Engineer: The site on this RST domain-containing protein from Pentapetalae mixes greasy helical surface with arginines, polar side chains and an exposed chain end. A binder has to cover the hydrocarbon without leaving polar groups stranded. These are the sequences.

Target: MPFPTLFSAISREVPPCDMKQVHMHYEQFRAKRLSRGDFVKKLRQIVGDTLLRSTLTELQCKVLFSYQISFLV

Starting minibinder, 84 residues: NNKKKESKEERDILIIIINLIKFMLLLIYTPSPEAAEEALEDFEADLDIIDEFVKGKEAKELIRDVRKAFKIVKRFIKKKAKKQ

Modelled complex:
Amino acid sequence: MPFPTLFSAISREVPPCDMKQVHMHYEQFRAKRLSRGDFVKKLRQIVGDTLLRSTLTELQCKVLFSYQISFLV
Amino acid sequence: NNKKKESKEERDILIIIINLIKFMLLLIYTPSPEAAEEALEDFEADLDIIDEFVKGKEAKELIRDVRKAFKIVKRFIKKKAKKQ
């Protein structure tokens, strides 16, 4: 799923200062100063595994269903 | 103690992987290679997130096999997209 979509979903349960750190590390990843794996480790540290896993599970079905409709009818 | 929590986490991870495999197979049938290529990049990001949660050797091997399948499908989709 797109990282910005994931950030929007978790921002309701993550303090704004923590989301600022997430966006800062994301910009380092976009600039290729941080690998995707290392960015994901930062994301885990800031947000926590439980929130990330539950959010990914919930949104994945909705996002993938949207792709399915666009692709197949 | 924490074994039930670990089992639930493993189940959630497995469900995510199964859904990614299911949607990867759907992309093979898609008439829009460009849209499929974008979706594959989003699926790879999800797999990278899951990979950080997984700690077992067998689960890591499953993720590795899924990455190999993504490479094959991605190569196939890119060949279709080159017609642009």
């Amino acid at each position: 799923m797109p990282f910005p979509t994931l950030f929007s979903a978790i921002s309701r349960e993550v303090p704004p200062c923590d989301m600022k750190q997430v966006h800062m590390h994301y910009e380092q990843f976009r600039a290729k100063r941080l690998s995707r794996g290392d960015f994901v480790k930062k994301l885990r540290q800031i947000v926590g595994d439980t929130l990330l896993r539950s959010t990914l599970t919930e949104l994945q079905c909705k996002v993938l269903f949207s792709y399915q409709i666009s692709f197949l009818v | 103690n924490n074994k039930k929590k670990e089992s639930k986490e493993e189940r959630d991870i497995l469900i995510i992987i199964i859904n990614l495999i299911k949607f990867m197979l759907l992309l093979i049938y898609t008439p829009s290679p460009e849209a499929a290529e974008e979706a594959l990049e989003d699926f790879e990001a999800d797999l990278d997130i899951i990979d950080e949660f997984v700690k077992g050797k067998e689960a890591k091997e499953l993720i590795r096999d899924v990455r190999k399948a993504f490479k094959i499908v991605k190569r196939f989709i890119k060949k279709k997209a080159k017609k642009q």

Analyst: The binder meets that site mainly with its first two helices. All the structures and outcomes here are computed, not measured, so every verdict on binding is a prediction.

Engineer: What happens with I16E and F53D together?

Analyst: The pair is strongly disfavored by the calculation. In the starting binder, Ile16 on helix 1 lies against the target's Leu56, Thr57 and Gln60, while Phe53 on helix 2 meets its Arg44, Asp49, Leu52 and Arg53. The mutant has no reliable placement. Putting carboxylates against partly greasy surfaces is probably costly, though the blame cannot be divided.

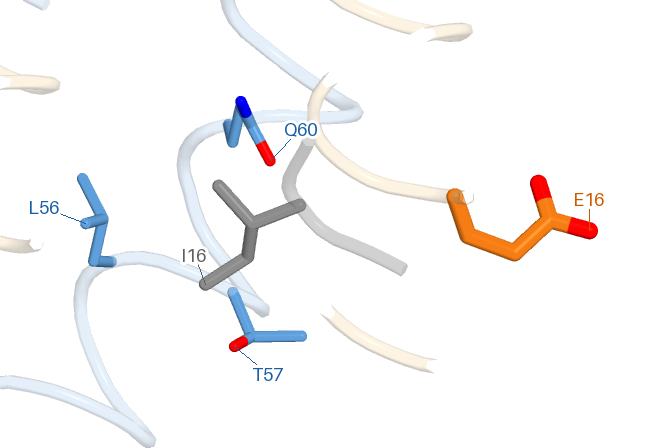
I16E, with the mutant overlaid on the earlier pose, near Leu56, Thr57 and Gln60; the old side chain is gray, the new one orange and the target's residues blue. The close-ups each come from a single predicted structure, whose polar contacts are dashed; the text follows the consensus of the predictions, so the two can differ.

Engineer: How about L20R with A45E?

Analyst: That mutant is disfavored. Binder Leu20 touches the target's Gln60, and Ala45 sits against its Phe3. Both become larger and charged, which may suit close quarters poorly, but the pose is too uncertain to show how.

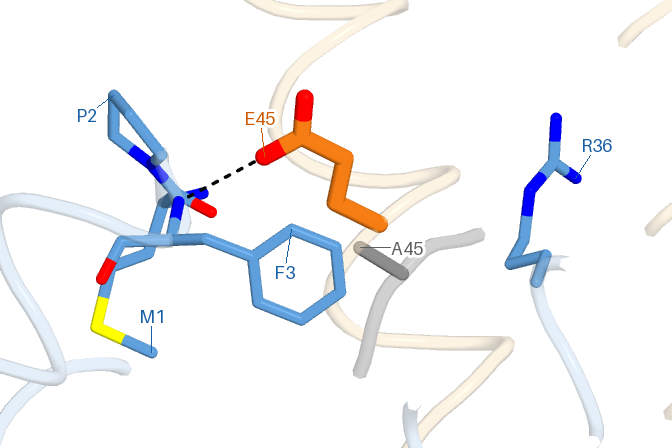
A45E beside the target's Met1, Pro2, Phe3 and Arg36.

Engineer: And D12I with D42L?

Analyst: The calculation disfavors them, so the starting design remains the running best. Binder Asp12 forms a salt bridge with the target's Arg53. Asp42 shares a backbone hydrogen bond with target Met1, touches Pro2 and hydrogen-bonds to Tyr67. Hydrocarbon side chains cannot replace those carboxylates as polar partners, which may be why no convincing complex emerges.

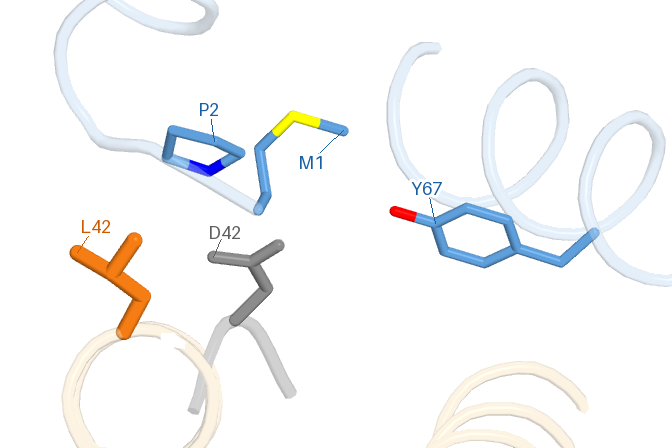
D42L with the target's Met1, Pro2 and Tyr67.

Engineer: What do F23L and F53M do?

Analyst: They are strongly favored by the calculation, and both enter the running best. On helix 1, Phe23 touches the target's Leu64 and Gln68, whereas Leu23 meets Gln60, Val63 and Leu64. Binder Met53 keeps the old ring's contacts with target Asp49, Leu52 and Arg53. Binder Asn19 gains a hydrogen bond to Gln60, while Leu20 and Leu27 lose contacts. Slimmer, still hydrophobic side chains may let the helices settle better, but neither mutation can claim the gain alone.

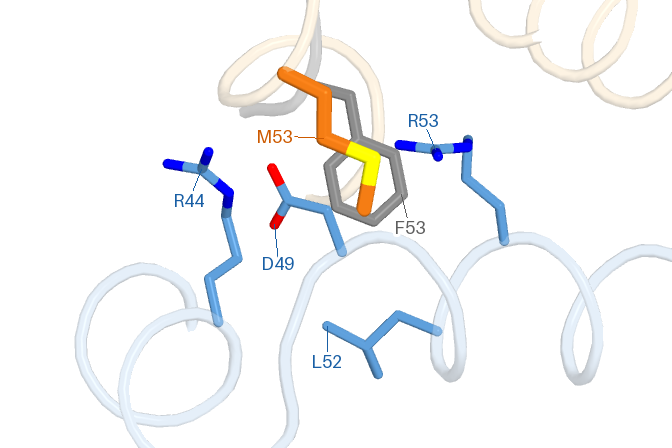
F53M among the target's Arg44, Asp49, Leu52 and Arg53.

Engineer: On that background, what about I16H?

Analyst: It is heavily disfavored. Binder Ile16 now rests against the target's Arg53 and Leu56. Histidine keeps Leu56 and adds hydrogen bonds to Thr57 and Gln60, but leaves Arg53, and binder Asn19 loses its bond to Gln60. The new hydrogen bonds apparently do not repay the disturbed fit.

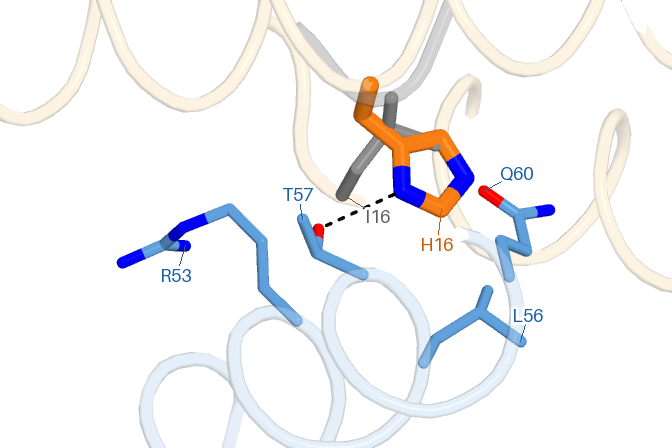
I16H near the target's Arg53, Leu56, Thr57 and Gln60.

Engineer: Where does D42K land?

Analyst: The calculation strongly disfavors it. Lysine still touches the target's Pro2, but the contact and backbone hydrogen bond with Met1 disappear. Any residue has a backbone, so the aspartate side chain presumably helps position that bond, perhaps by attracting the target's positively charged amino terminus.

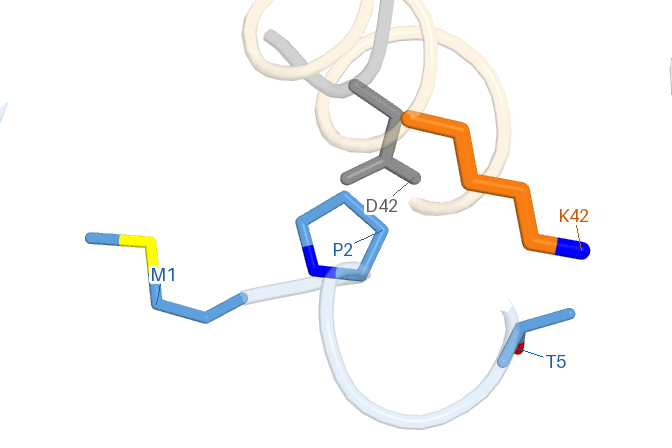
D42K beside the target's Met1, Pro2 and Thr5.

Engineer: And D46A, a turn along helix 2?

Analyst: This mutant is strongly disfavored. Binder Asp46 hydrogen-bonds to the target's Met1 backbone and to Gln60, and touches Leu56. Alanine only grazes Phe3. Binder Asn19 and Leu23 also lose their interactions with Gln60, suggesting that the aspartate organizes the interface beyond its own contacts.

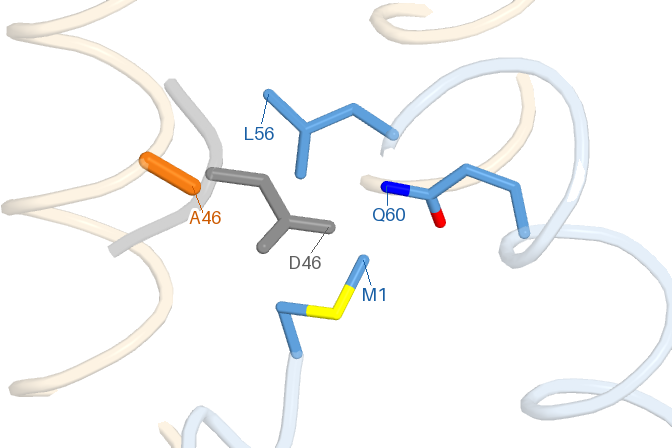
D46A with the target's Met1, Leu56 and Gln60.

Engineer: What comes of D12T plus D42V?

Analyst: They are disfavored by a wide margin, and the complex cannot be placed with confidence. In the running best, binder Asp12 only brushes the target's Arg53 and Thr57, while Asp42 holds Met1 and Pro2. Losing that hold is a plausible cause, though both new residues are also beta-branched and tend to suit helices poorly.

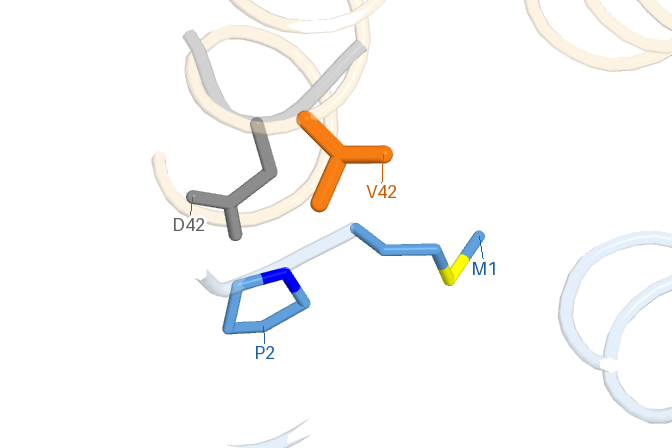
D42V, with the mutant overlaid on the earlier pose, near the target's Met1 and Pro2.

Engineer: How do N19Y and I49F fare?

Analyst: The calculation heavily disfavors the combination. Binder Asn19 hydrogen-bonds to the target's Gln60 and touches Leu64, and Ile49 fits against its Val40, Leu52 and Leu56. Either aromatic ring could crowd the interface, but without a trustworthy pose that remains a guess.

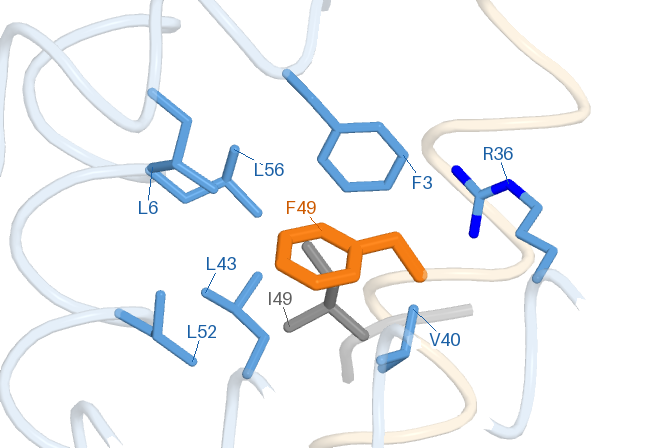
I49F among the target's Phe3, Leu6, Arg36, Val40, Leu43, Leu52 and Leu56.

Engineer: What about D42M alone?

Analyst: It is disfavored by the calculation. Methionine trades the target's Met1 and Pro2 for Gln60 and Val63, which binder Leu23 stops touching. Binder Asp46 also loses its bond to the Met1 backbone. Gains elsewhere, including a salt bridge from Asp12 to target Arg53, seem not to make up for releasing the chain end.

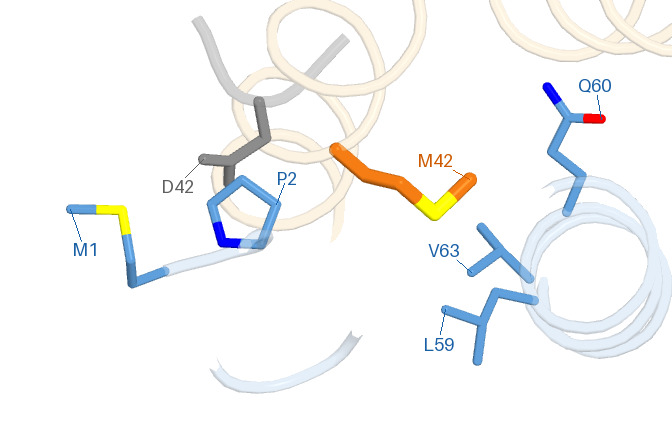
D42M near the target's Met1, Pro2, Leu59, Gln60 and Val63.

Engineer: And L23F combined with D46R?

Analyst: That pair is strongly disfavored, with no dependable pose. Binder Leu23, which lies against the target's Gln60, Val63 and Leu64, reverts to a ring. Arginine replaces the carboxylate that bonds to target Met1 and Gln60 with a long cation. That alone could be enough, so this says little about position 23.

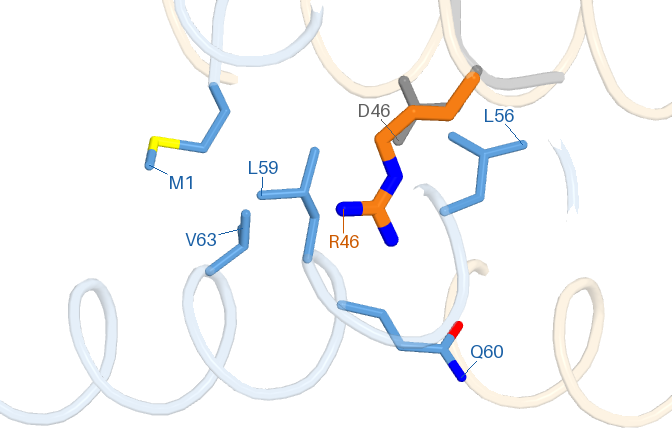
D46R with the target's Met1, Leu56, Leu59, Gln60 and Val63.

Engineer: How does the calculation treat I16L with D48F?

Analyst: It disfavors them. Binder Leu16 keeps the target's Arg53 and Leu56 and adds Thr57. Phe48 spreads over target Arg36, Gly37 and Val40, but gives up the salt bridge that Asp48 makes with Arg36. The lost charge pair or the altered shape at position 16 could each outweigh the added contacts.

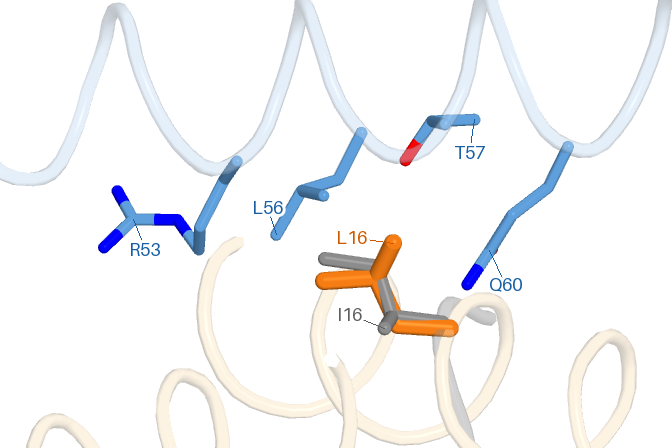
I16L beside the target's Arg53, Leu56, Thr57 and Gln60.

Engineer: What is the result for M53S?

Analyst: It is strongly disfavored. Binder Met53 reaches the target's Asp49, Leu52 and Arg53. Serine keeps Asp49 and makes a backbone hydrogen bond to Arg53, but no longer reaches Leu52, and binder Ile16 comes away from target Leu56. A short polar side chain probably leaves this spot underfilled.

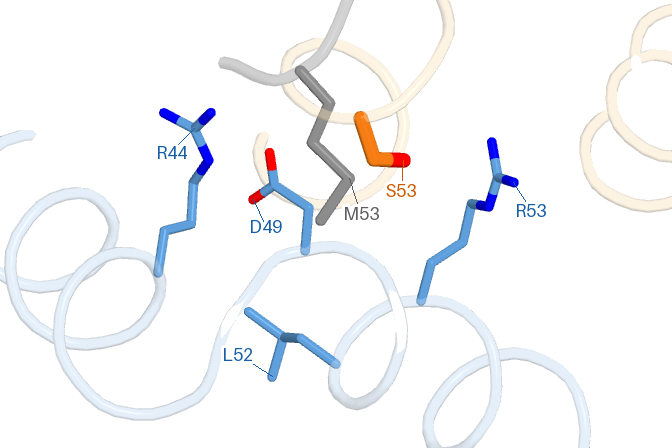
M53S among the target's Arg44, Asp49, Leu52 and Arg53.

Engineer: And E52Q?

Analyst: The calculation favors it, and it joins the running best. Binder Glu52 lies against the target's Lys41 and Arg44, though without a salt bridge at this stage. Glutamine hydrogen-bonds to the backbone of target Gly37, touches Val40 and Arg44, and bonds to Arg44 through its own backbone. An amide can donate a hydrogen bond to a carbonyl where a carboxylate cannot, which likely explains why a neutral residue does well beside positive charges.

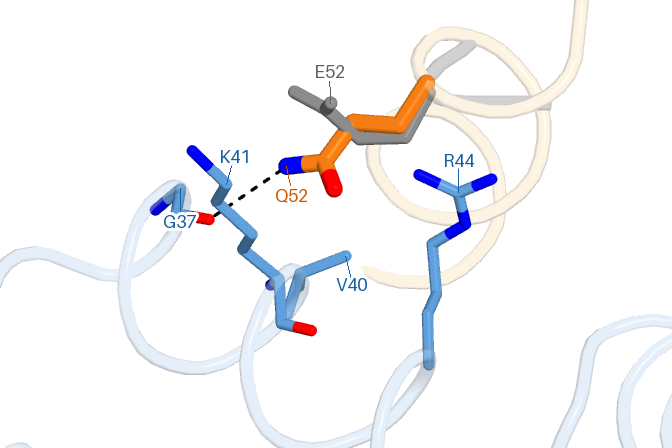
E52Q with the target's Gly37, Val40, Lys41 and Arg44.

Engineer: What does I13N do?

Analyst: It is favored by the calculation and is carried forward. On helix 1, Ile13 hardly reaches the target's Arg53, whereas asparagine hydrogen-bonds to it. Binder Asp12 also closes on that arginine, and the Ile16 backbone bonds to target Gln60. Helix 2 loses some contact with target Leu52 and Leu56, but giving the arginine a polar partner appears to be worth more.

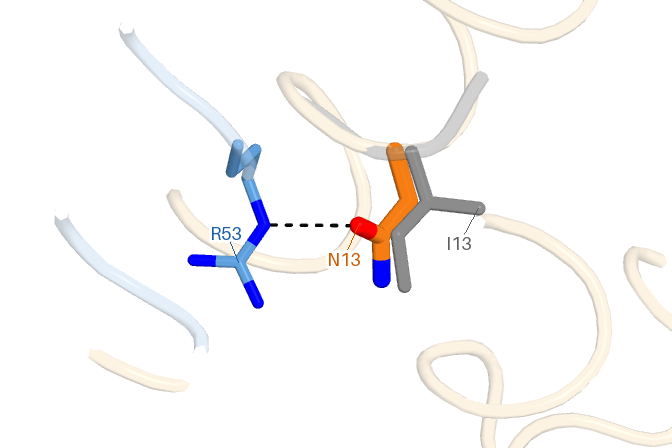
I13N beside the target's Arg53.

Engineer: How about D12E with D46I?

Analyst: This mutant is heavily disfavored. Binder Asp12 rests against the target's Arg53, while glutamate only skims it. Ile46 finds target Pro2, Phe3 and Leu56, but loses the hydrogen bond to the Met1 backbone. Binder Asp42 loses its Met1 bond too, and Gln52 its bond to target Gly37. The pattern echoes the damage from D46A, although D12E may contribute.

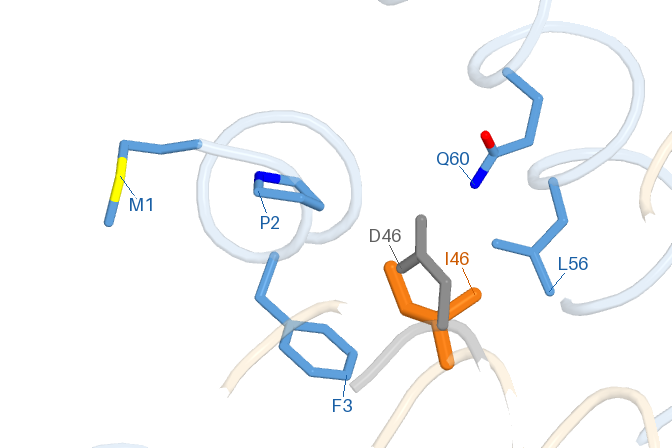
D46I near the target's Met1, Pro2, Phe3, Leu56 and Gln60.

Engineer: Which design comes out best overall?

Analyst: The one carrying I13N, F23L, E52Q and F53M. The calculation strongly favors it over the start, and its interface is predicted with confidence.

Its sequence is: NNKKKESKEERDNLIIIINLIKLMLLLIYTPSPEAAEEALEDFEADLDIIDQMVKGKEAKELIRDVRKAFKIVKRFIKKKAKKQ

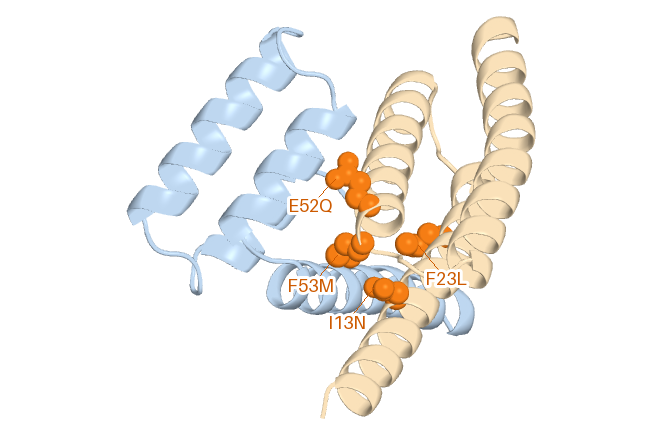
The whole final complex, with the target pale blue, the binder pale orange and the side chains that differ from the start as orange spheres.

Engineer: So what does this target want from a binder?

Analyst: The predictions favor aspartates at binder positions 42 and 46, holding the target's Met1. They favor aliphatic or flexible hydrophobic side chains nearby: Ile16 against target Leu56, Leu23 against Val63 and Leu64, Ile49 against Val40, and Met53 along Arg44, Asp49 and Arg53. Around these, they favor well-placed polar partners, with binder Asn13 bonding to target Arg53 and Gln52 to the Gly37 backbone. Binder Asn19 at target Gln60 and Asp48 at Arg36 look worth keeping, though neither is changed alone.

The predictions argue against replacing either aspartate at the target's chain end, putting polar residues at binder position 16, or shrinking position 53 to serine. More tentatively, they argue against adding aromatic bulk to the interface. New contacts are a poor guide when they come at the expense of those that seem to hold both helices in place.